The target is a NIPSNAP domain-containing protein from an Acidimicrobiia bacterium.

Target sequence: MQYIMRYALKDGVASDFRDWVQKNGQEMGDHAADGWSYLGTYFTVMGFGTFEVETRWEVENYSTFEAGFGDDTFQRLFGEWNDFINPNLPGETYLMKSAGDVAIME

Starting nanobody, numbered sequentially: QVQLVESGGGLVQAGGSLRLSCAASGSISSIFEMGWYRQAPGKERELVAAIKIGDGNTYYADSVKGRFTISRDNAKNTVYLQMNSLKPEDTAVYYCAAKLFFSVVDYWGQGTQVTVSS

The predicted pose of the binder on its target:
């Protein structure tokens, strides 16, 4: 399953955020909860709407991931990532299953 | 879900002190930061102070630095704002907020009124 976060950045931080993601995104992902894999962070090149950034995660199952939140590196990097987000423009999250992974009863 | 309950607001004379409390309940292990925001009439809500749950690092707005202290009681999942040397400019509704891992939406308390008379 994919967990998808869509959000807006603070004004004037897009370059700094891109550089931060290039440097730290994979490391943050490597320290995330078991069963969660960082797939990447994507900027809107062409589109309509408020959100300019999307972050995607692969999630193996719906087990609790709270034990993974104790990792010092993940806490620090997730906090740094969060500091780029515009707090006045609430983001959106989605949990999605691939159409090929859905069992359809006939 | 996280519930946040503020207390400790009230009326105080300039130069006085107040201590605000914010108790968190629910999915509290998902919280990575707690903080205090304030909103005066006709103004935007502004961050006053914050504390990172993992390492205890703190942040203060320039307008309150040296006068306000944020602290945390891990055993009670409670964050405090000690407000000293209060000024009429500090008059606002103070909100407790929590930021959660893997969330782009913050959780907010209902707010507590702080009024500083001249």

Every structure and effect described here comes from computational prediction, and none has been measured.

## Step 1: F102W

Q: The starting design is our template, the best so far. Its CDR3 residue F102 packs against target W36, W57, F69 and F74, and its backbone hydrogen-bonds to Y3. Would F102W change predicted binding?

A: Yes, it weakens, and the template stays. The variant has no reliable pose, so its contacts are unknown. Tryptophan may be too bulky for this aromatic pocket.

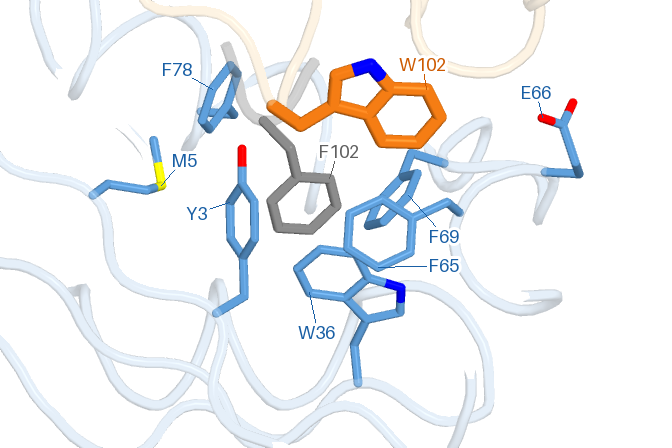
F102W near target Y3, W36, F69 and F78, with the old side chain gray, the new one orange and target residues blue. In every panel, a dashed line is a polar contact in that particular model; only those that persist from model to model count as bonds in the text.

## Step 2: F32W, G54H

Q: Binder F32, in CDR1, rests on target F78 and N82, while G54, in CDR2, grazes Q75. If built, would the F32W, G54H variant be expected to beat the template?

A: Probably not; it would fall short. Its placement is uncertain, and either enlarged residue could be responsible.

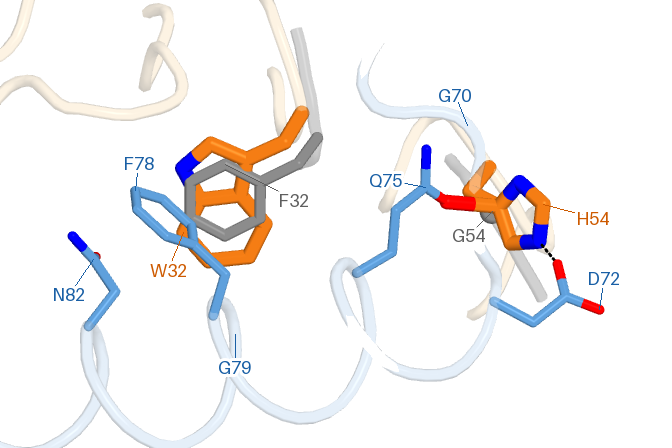
F32W and G54H near target Q75, F78 and N82.

## Step 3: F102M

Q: Binder F102 sits among target W36, W57, F69 and F74. What is the call on F102M: keep, cut or indifferent?

A: Keep; predicted binding improves, making this the template. M102 retains those contacts and the Y3 bond, and also reaches target F78. A flexible hydrophobic chain probably follows the pocket's shape better than a rigid ring.

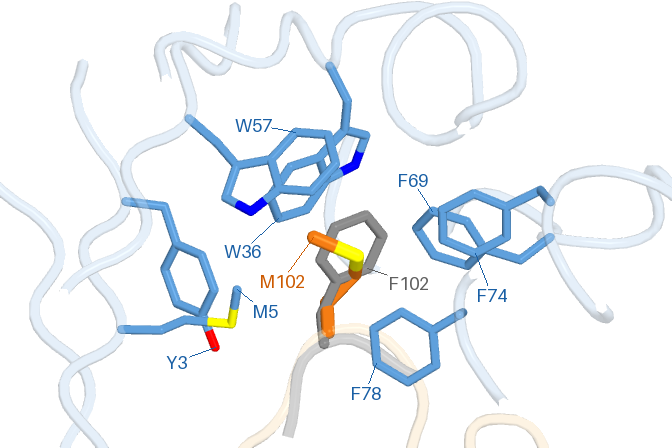
F102M among target W36, W57, F69, F74 and F78.

## Step 4: K52R

Q: In this template, CDR2 residue K52 only brushes target G79. Does K52R improve modelled recognition of the target?

A: No; recognition is about the same, so K52 stays. R52 lies against G79 and forms a salt bridge with target D83. Lysine makes that bridge in the starting design, so the two may be largely interchangeable.

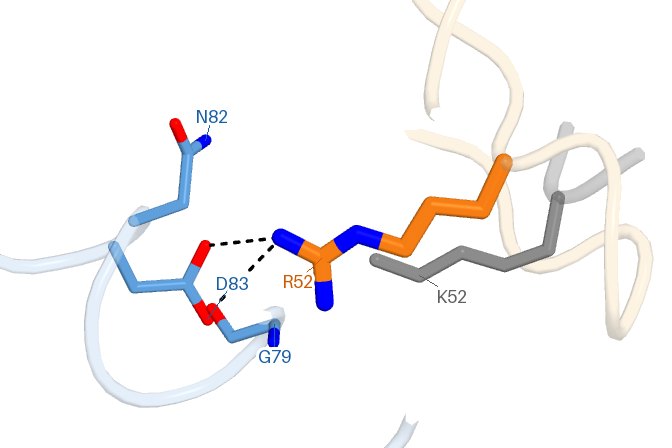
K52R beside target G79, N82 and D83.

## Step 5: K99H, L100F, F101L, S103A

Q: In CDR3, K99 hydrogen-bonds to target N82, and F101 packs against F69, F74, Q75 and F78. Binder L100 and S103 make only glancing contacts. Would K99H, L100F, F101L and S103A together alter predicted binding?

A: Yes, it becomes far weaker, and all are dropped. No dependable pose emerges. Losing the lysine's reach or the ring at 101 could matter, but neither is tested alone.

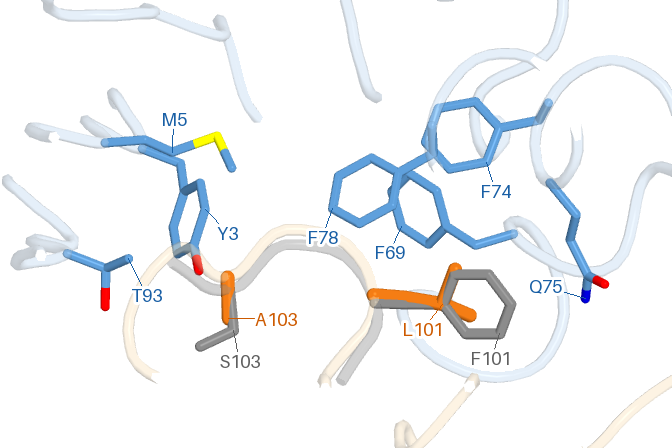
F101L and S103A near target Y3, M5, F69, F74 and F78.

## Step 6: F32P, F101L

Q: Binder F32 and F101 both lean on target F78, and F101 also meets F69, F74 and Q75. Would a variant with F32P and F101L be expected to outdo the template?

A: Probably not; it would fall far short, with no settled pose. Removing both rings plausibly leaves F78 poorly covered, and proline may also distort CDR1.

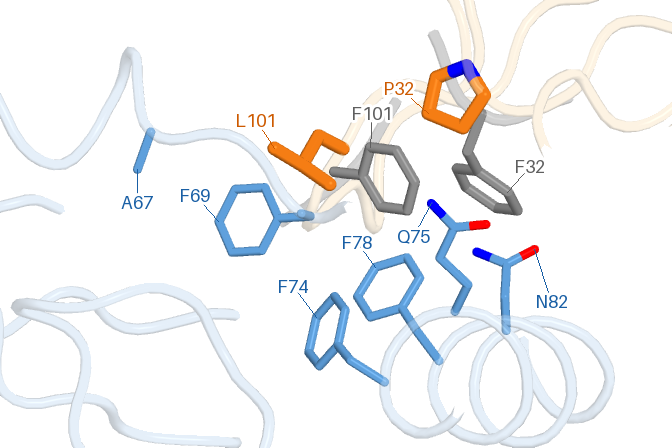
F101L and F32P, laid onto the template's pose, near target F69, F74, F78 and N82.

## Step 7: G54Y, F101W

Q: Binder G54 scarcely meets target Q75, while F101 lies against F69, F74, Q75 and F78. Keep, cut or indifferent on G54Y with F101W?

A: Keep; predicted binding improves greatly, and both enter the template. Y54 rests on Q75 and hydrogen-bonds to its backbone. W101 keeps the same partners, and binder M102 gains target M5. The larger rings probably cover more of the target, though their separate contributions are unknown.

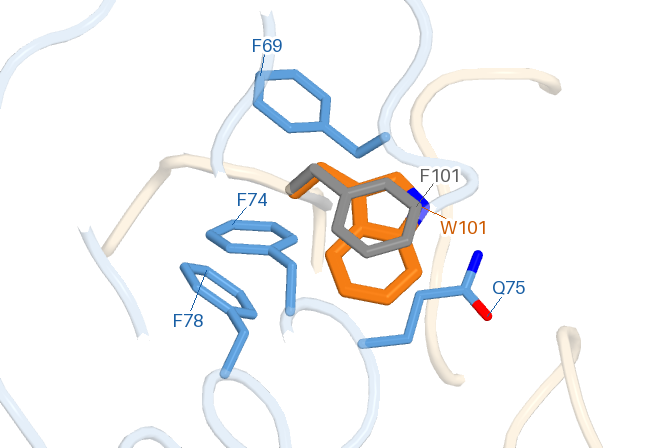
F101W against target F69, F74, Q75 and F78.

## Step 8: K52W, L100V, S103T, V104P

Q: Binder K52 now forms a salt bridge with target D83, while L100 and S103 remain marginal. In CDR3, V104 packs against target M5, Y7, W81, G91 and E92, with a backbone-to-backbone hydrogen bond to G91. Do K52W, L100V, S103T and V104P improve predicted recognition?

A: No, it worsens sharply, and the template stands. The pose is unresolved. Tryptophan cannot form a salt bridge and proline has no backbone NH to donate, so either could contribute.

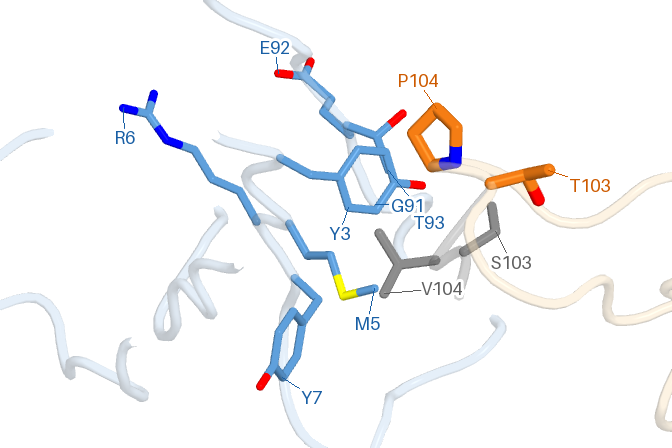
V104P and S103T, laid onto the template's pose, near target M5, Y7, G91 and E92.

## Step 9: F32I

Q: Binder F32 still covers target F78 and N82. Would F32I make any difference to computed binding?

A: Yes, it is much weaker, so F32 stays. This replacement alone leaves no trustworthy pose. Being hydrophobic is apparently not enough here, and the size and flat shape of phenylalanine may be what fits.

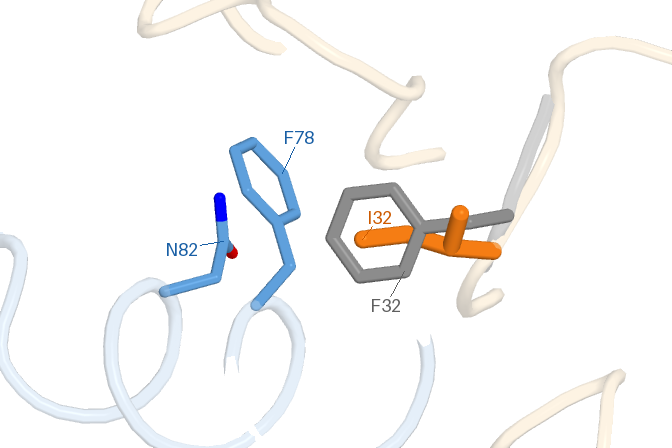
F32I beside target F78 and N82.

## Step 10: M102F

Q: Binder M102 contacts target M5, W36, W57, F69, F74 and F78. If built, would M102F be expected to beat the current template?

A: Probably not; it would trail by a wide margin. F102 keeps the backbone bond to Y3 and gains target A32 and F65, but loses F78. As in step 3, methionine's fit against F78 seems valuable, and extra neighbours do not guarantee better packing.

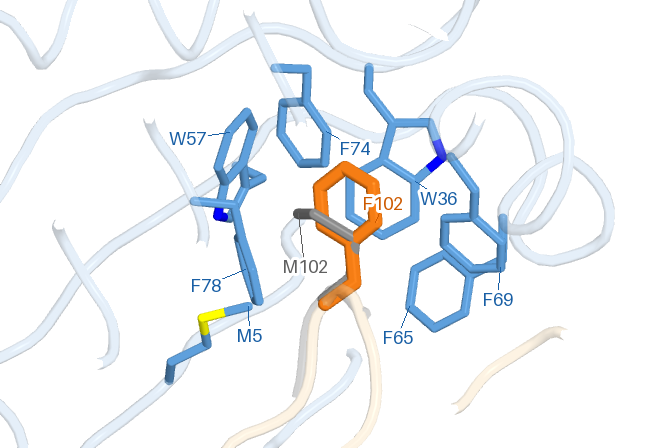
M102F among target W36, W57, F65, F69 and F78.

## Step 11: F32D, K52R, S103R, V104I

Q: Binder F32 meets target F78 and N82, K52 pairs with D83, S103 skims Y3 and M5, and V104 nestles by Y7 and W81. What is the call on F32D, K52R, S103R and V104I together?

A: Cut; predicted binding worsens greatly, and the pose is uncertain. Charges beside hydrophobic target residues are plausible causes. K52R, neutral alone earlier, is a less likely one.

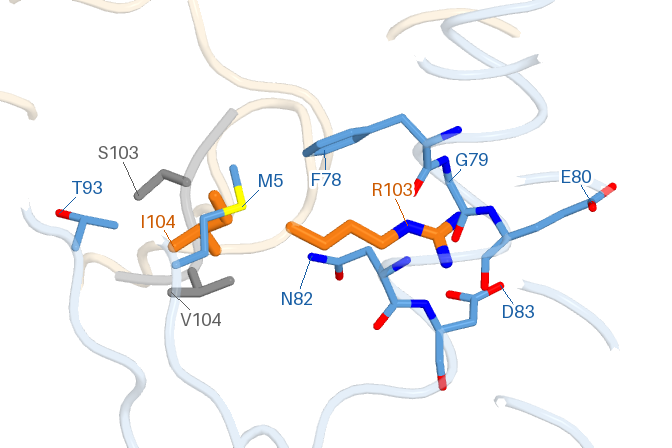
V104I and S103R, laid onto the template's pose, near target M5, F78, N82 and T93.

## Step 12: Y54S, V104Q

Q: Binder Y54 holds target Q75, while V104 packs against M5, Y7, W81, G91 and E92. Do Y54S and V104Q improve modelled recognition?

A: No, it falls steeply, so neither is kept. S54 hardly reaches Q75. Q104 gains a backbone hydrogen bond to target T93 but loses Y7, W81 and the bond to G91. Among other shifts, binder K99 releases target N82. The new contacts probably cannot make up for the lost packing.

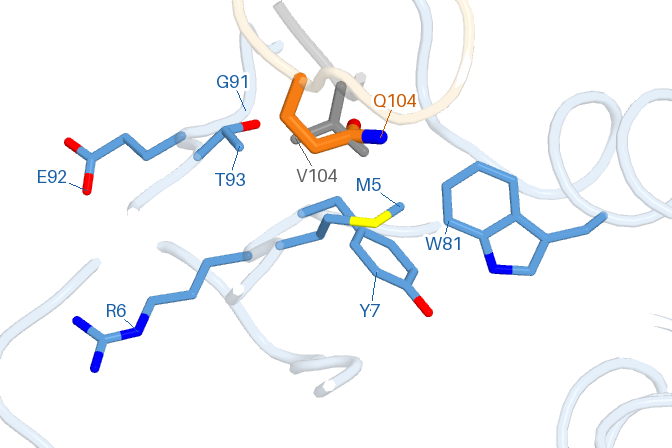
V104Q near target M5, Y7, W81, G91 and T93.

## Step 13: S30H, K52R, V105L, D106I

Q: Binder S30 in CDR1 and D106 in CDR3 have no lasting contacts, K52 pairs with target D83, and V105 grazes G91 and E92. Would S30H, K52R, V105L and D106I change predicted binding?

A: Yes, it strengthens, and all join the template. H30 packs against target E66, L105 against E92 and I106 against P90. R52 keeps the salt bridge and hydrogen-bonds to G79's backbone. Binder framework residues Y37 and L47 engage target P87, and binder E33 no longer sits close to the like-charged D83. A broader interface with less repulsion may explain the gain, but no single replacement can claim it.

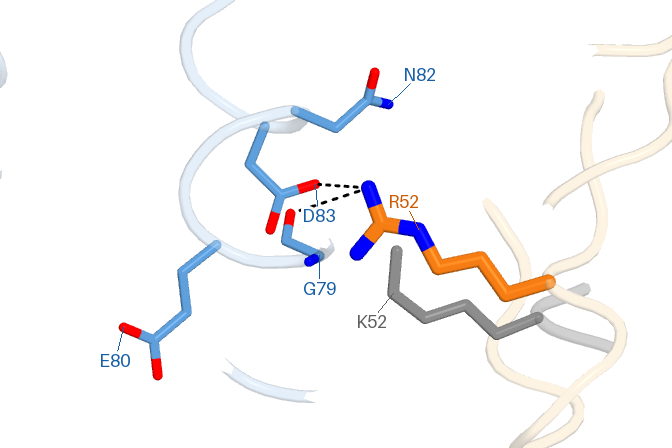
K52R beside target G79, N82 and D83.

## Step 14: I28T

Q: Binder I28, in CDR1, has no stable contact with the target. Would an I28T variant be expected to surpass the template?

A: Probably not; they would be about even, so I28 stays. T28 also makes no lasting contact, which likely explains the indifference.

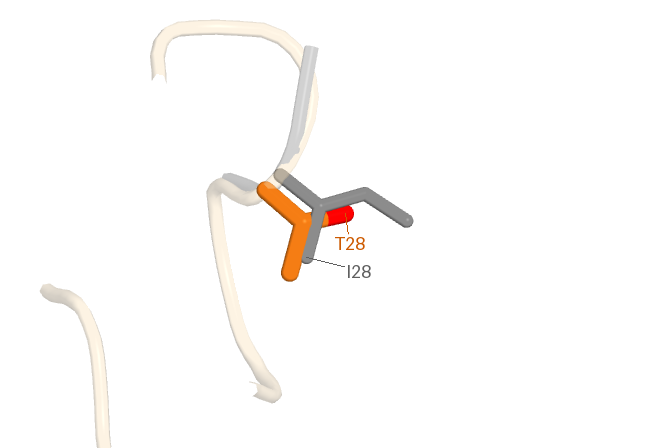
I28T, with no target residue close enough to draw.

## Step 15: F32N, E33F, R52K, S103P

Q: Binder F32 lies on target F78, G79 and N82, and R52 engages G79 and D83. Binder E33 and S103 touch only lightly. Keep, cut or indifferent on F32N, E33F, R52K and S103P?

A: Cut; predicted binding is far worse, with no convincing pose. Losing F32 fits step 9, though proline could also bend CDR3 unfavorably.

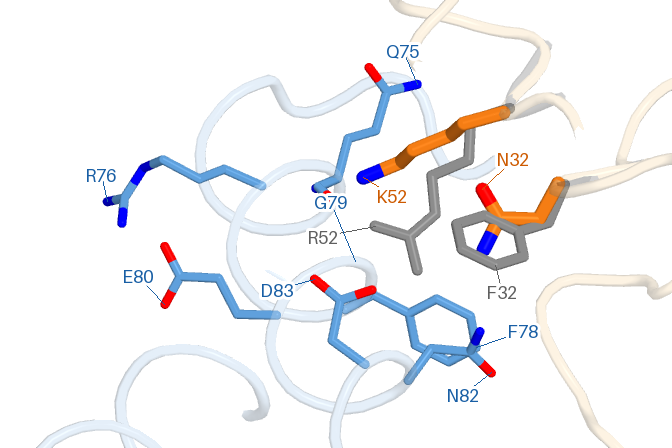
R52K and F32N, laid onto the template's pose, near target F78, G79, N82 and D83.

## Step 16: H30N, L100I, M102E, I106P

Q: Binder H30 meets target E66, L100 brushes F78, M102 fills the aromatic pocket, and I106 rests on P90. Do H30N, L100I, M102E and I106P improve computed recognition?

A: No, it worsens markedly, and the template holds. E102 keeps the Y3 bond but trades methionine's packing partners for target F65. N30 leaves E66, I100 has no steady partner, and P106 shifts to P87, which binder Y37 and L47 lose. A charge in the hydrophobic pocket is the likeliest cause, although it is not isolated.

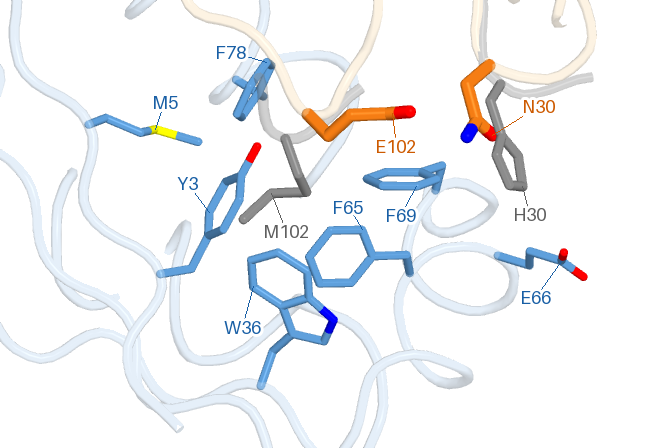
M102E and H30N near target Y3, W36, F65, E66 and F69.

## Step 17: F32L, S103I

Q: Binder F32 covers target F78, G79 and N82, while S103 skims Y3, M5 and F78. Would F32L with S103I shift predicted binding?

A: Yes, it is far weaker, and both are dropped. L32 keeps F78 and N82 but loses G79, and I103 only grazes target Y3 and T93. Binder E33 gains a hydrogen bond to N82, while L105 loses target E92. These modest changes do not fully explain so large a drop.

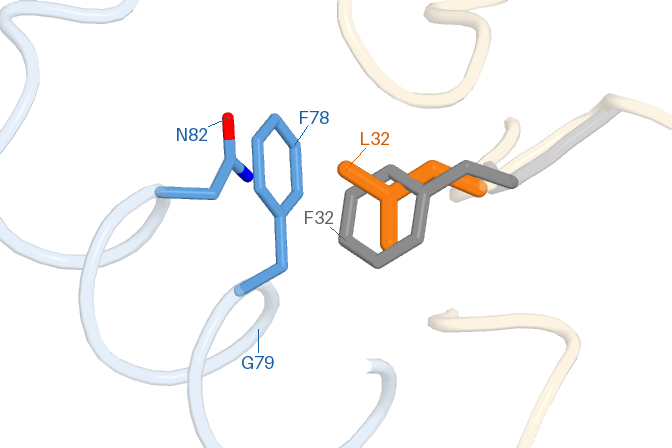
F32L beside target F78, G79 and N82.

## What the target wants

The best design is the template from step 13, which carries S30H, K52R, G54Y, F101W, F102M, V105L and D106I. It is predicted to bind far better than the start, with a confidently modelled interface.

Final sequence: QVQLVESGGGLVQAGGSLRLSCAASGSISHIFEMGWYRQAPGKERELVAAIRIYDGNTYYADSVKGRFTISRDNAKNTVYLQMNSLKPEDTAVYYCAAKLWMSVLIYWGQGTQVTVSS

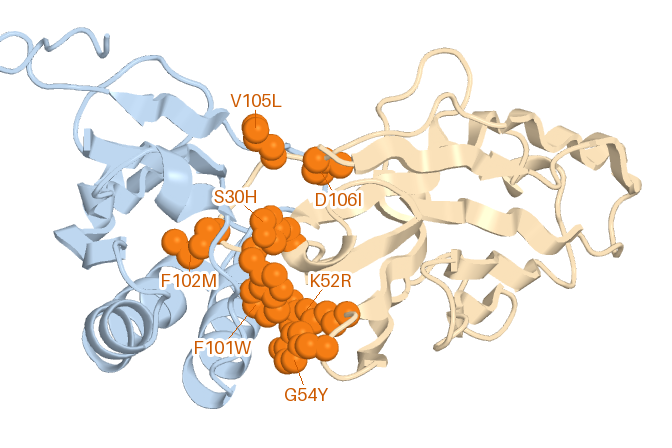
The final complex, with the target pale blue, the binder pale orange and side chains that differ from the start as orange spheres.

The predictions favor a hydrophobic core built around target F78. At binder position 102, flexible methionine suits the pocket of W36, W57, F69 and F74 better than either ring tried. Phenylalanine is preferred at 32, tryptophan at 101 and tyrosine at 54 succeed as a pair, and valine at 104 fits beside target M5, Y7 and W81.

Around that core, the models favor a positive residue at binder 52 facing target D83, and retain binder K99's hydrogen bond to N82. Histidine at 30 and hydrophobic side chains at 105 and 106 appear to extend the rim, though they are tested only as part of a group.

The predictions argue most directly against aromatic rings at 102 and against replacing binder F32. Evidence from combined replacements also discourages charges in the core, leucine at 101, proline or glutamine at 104, and replacing binder S103.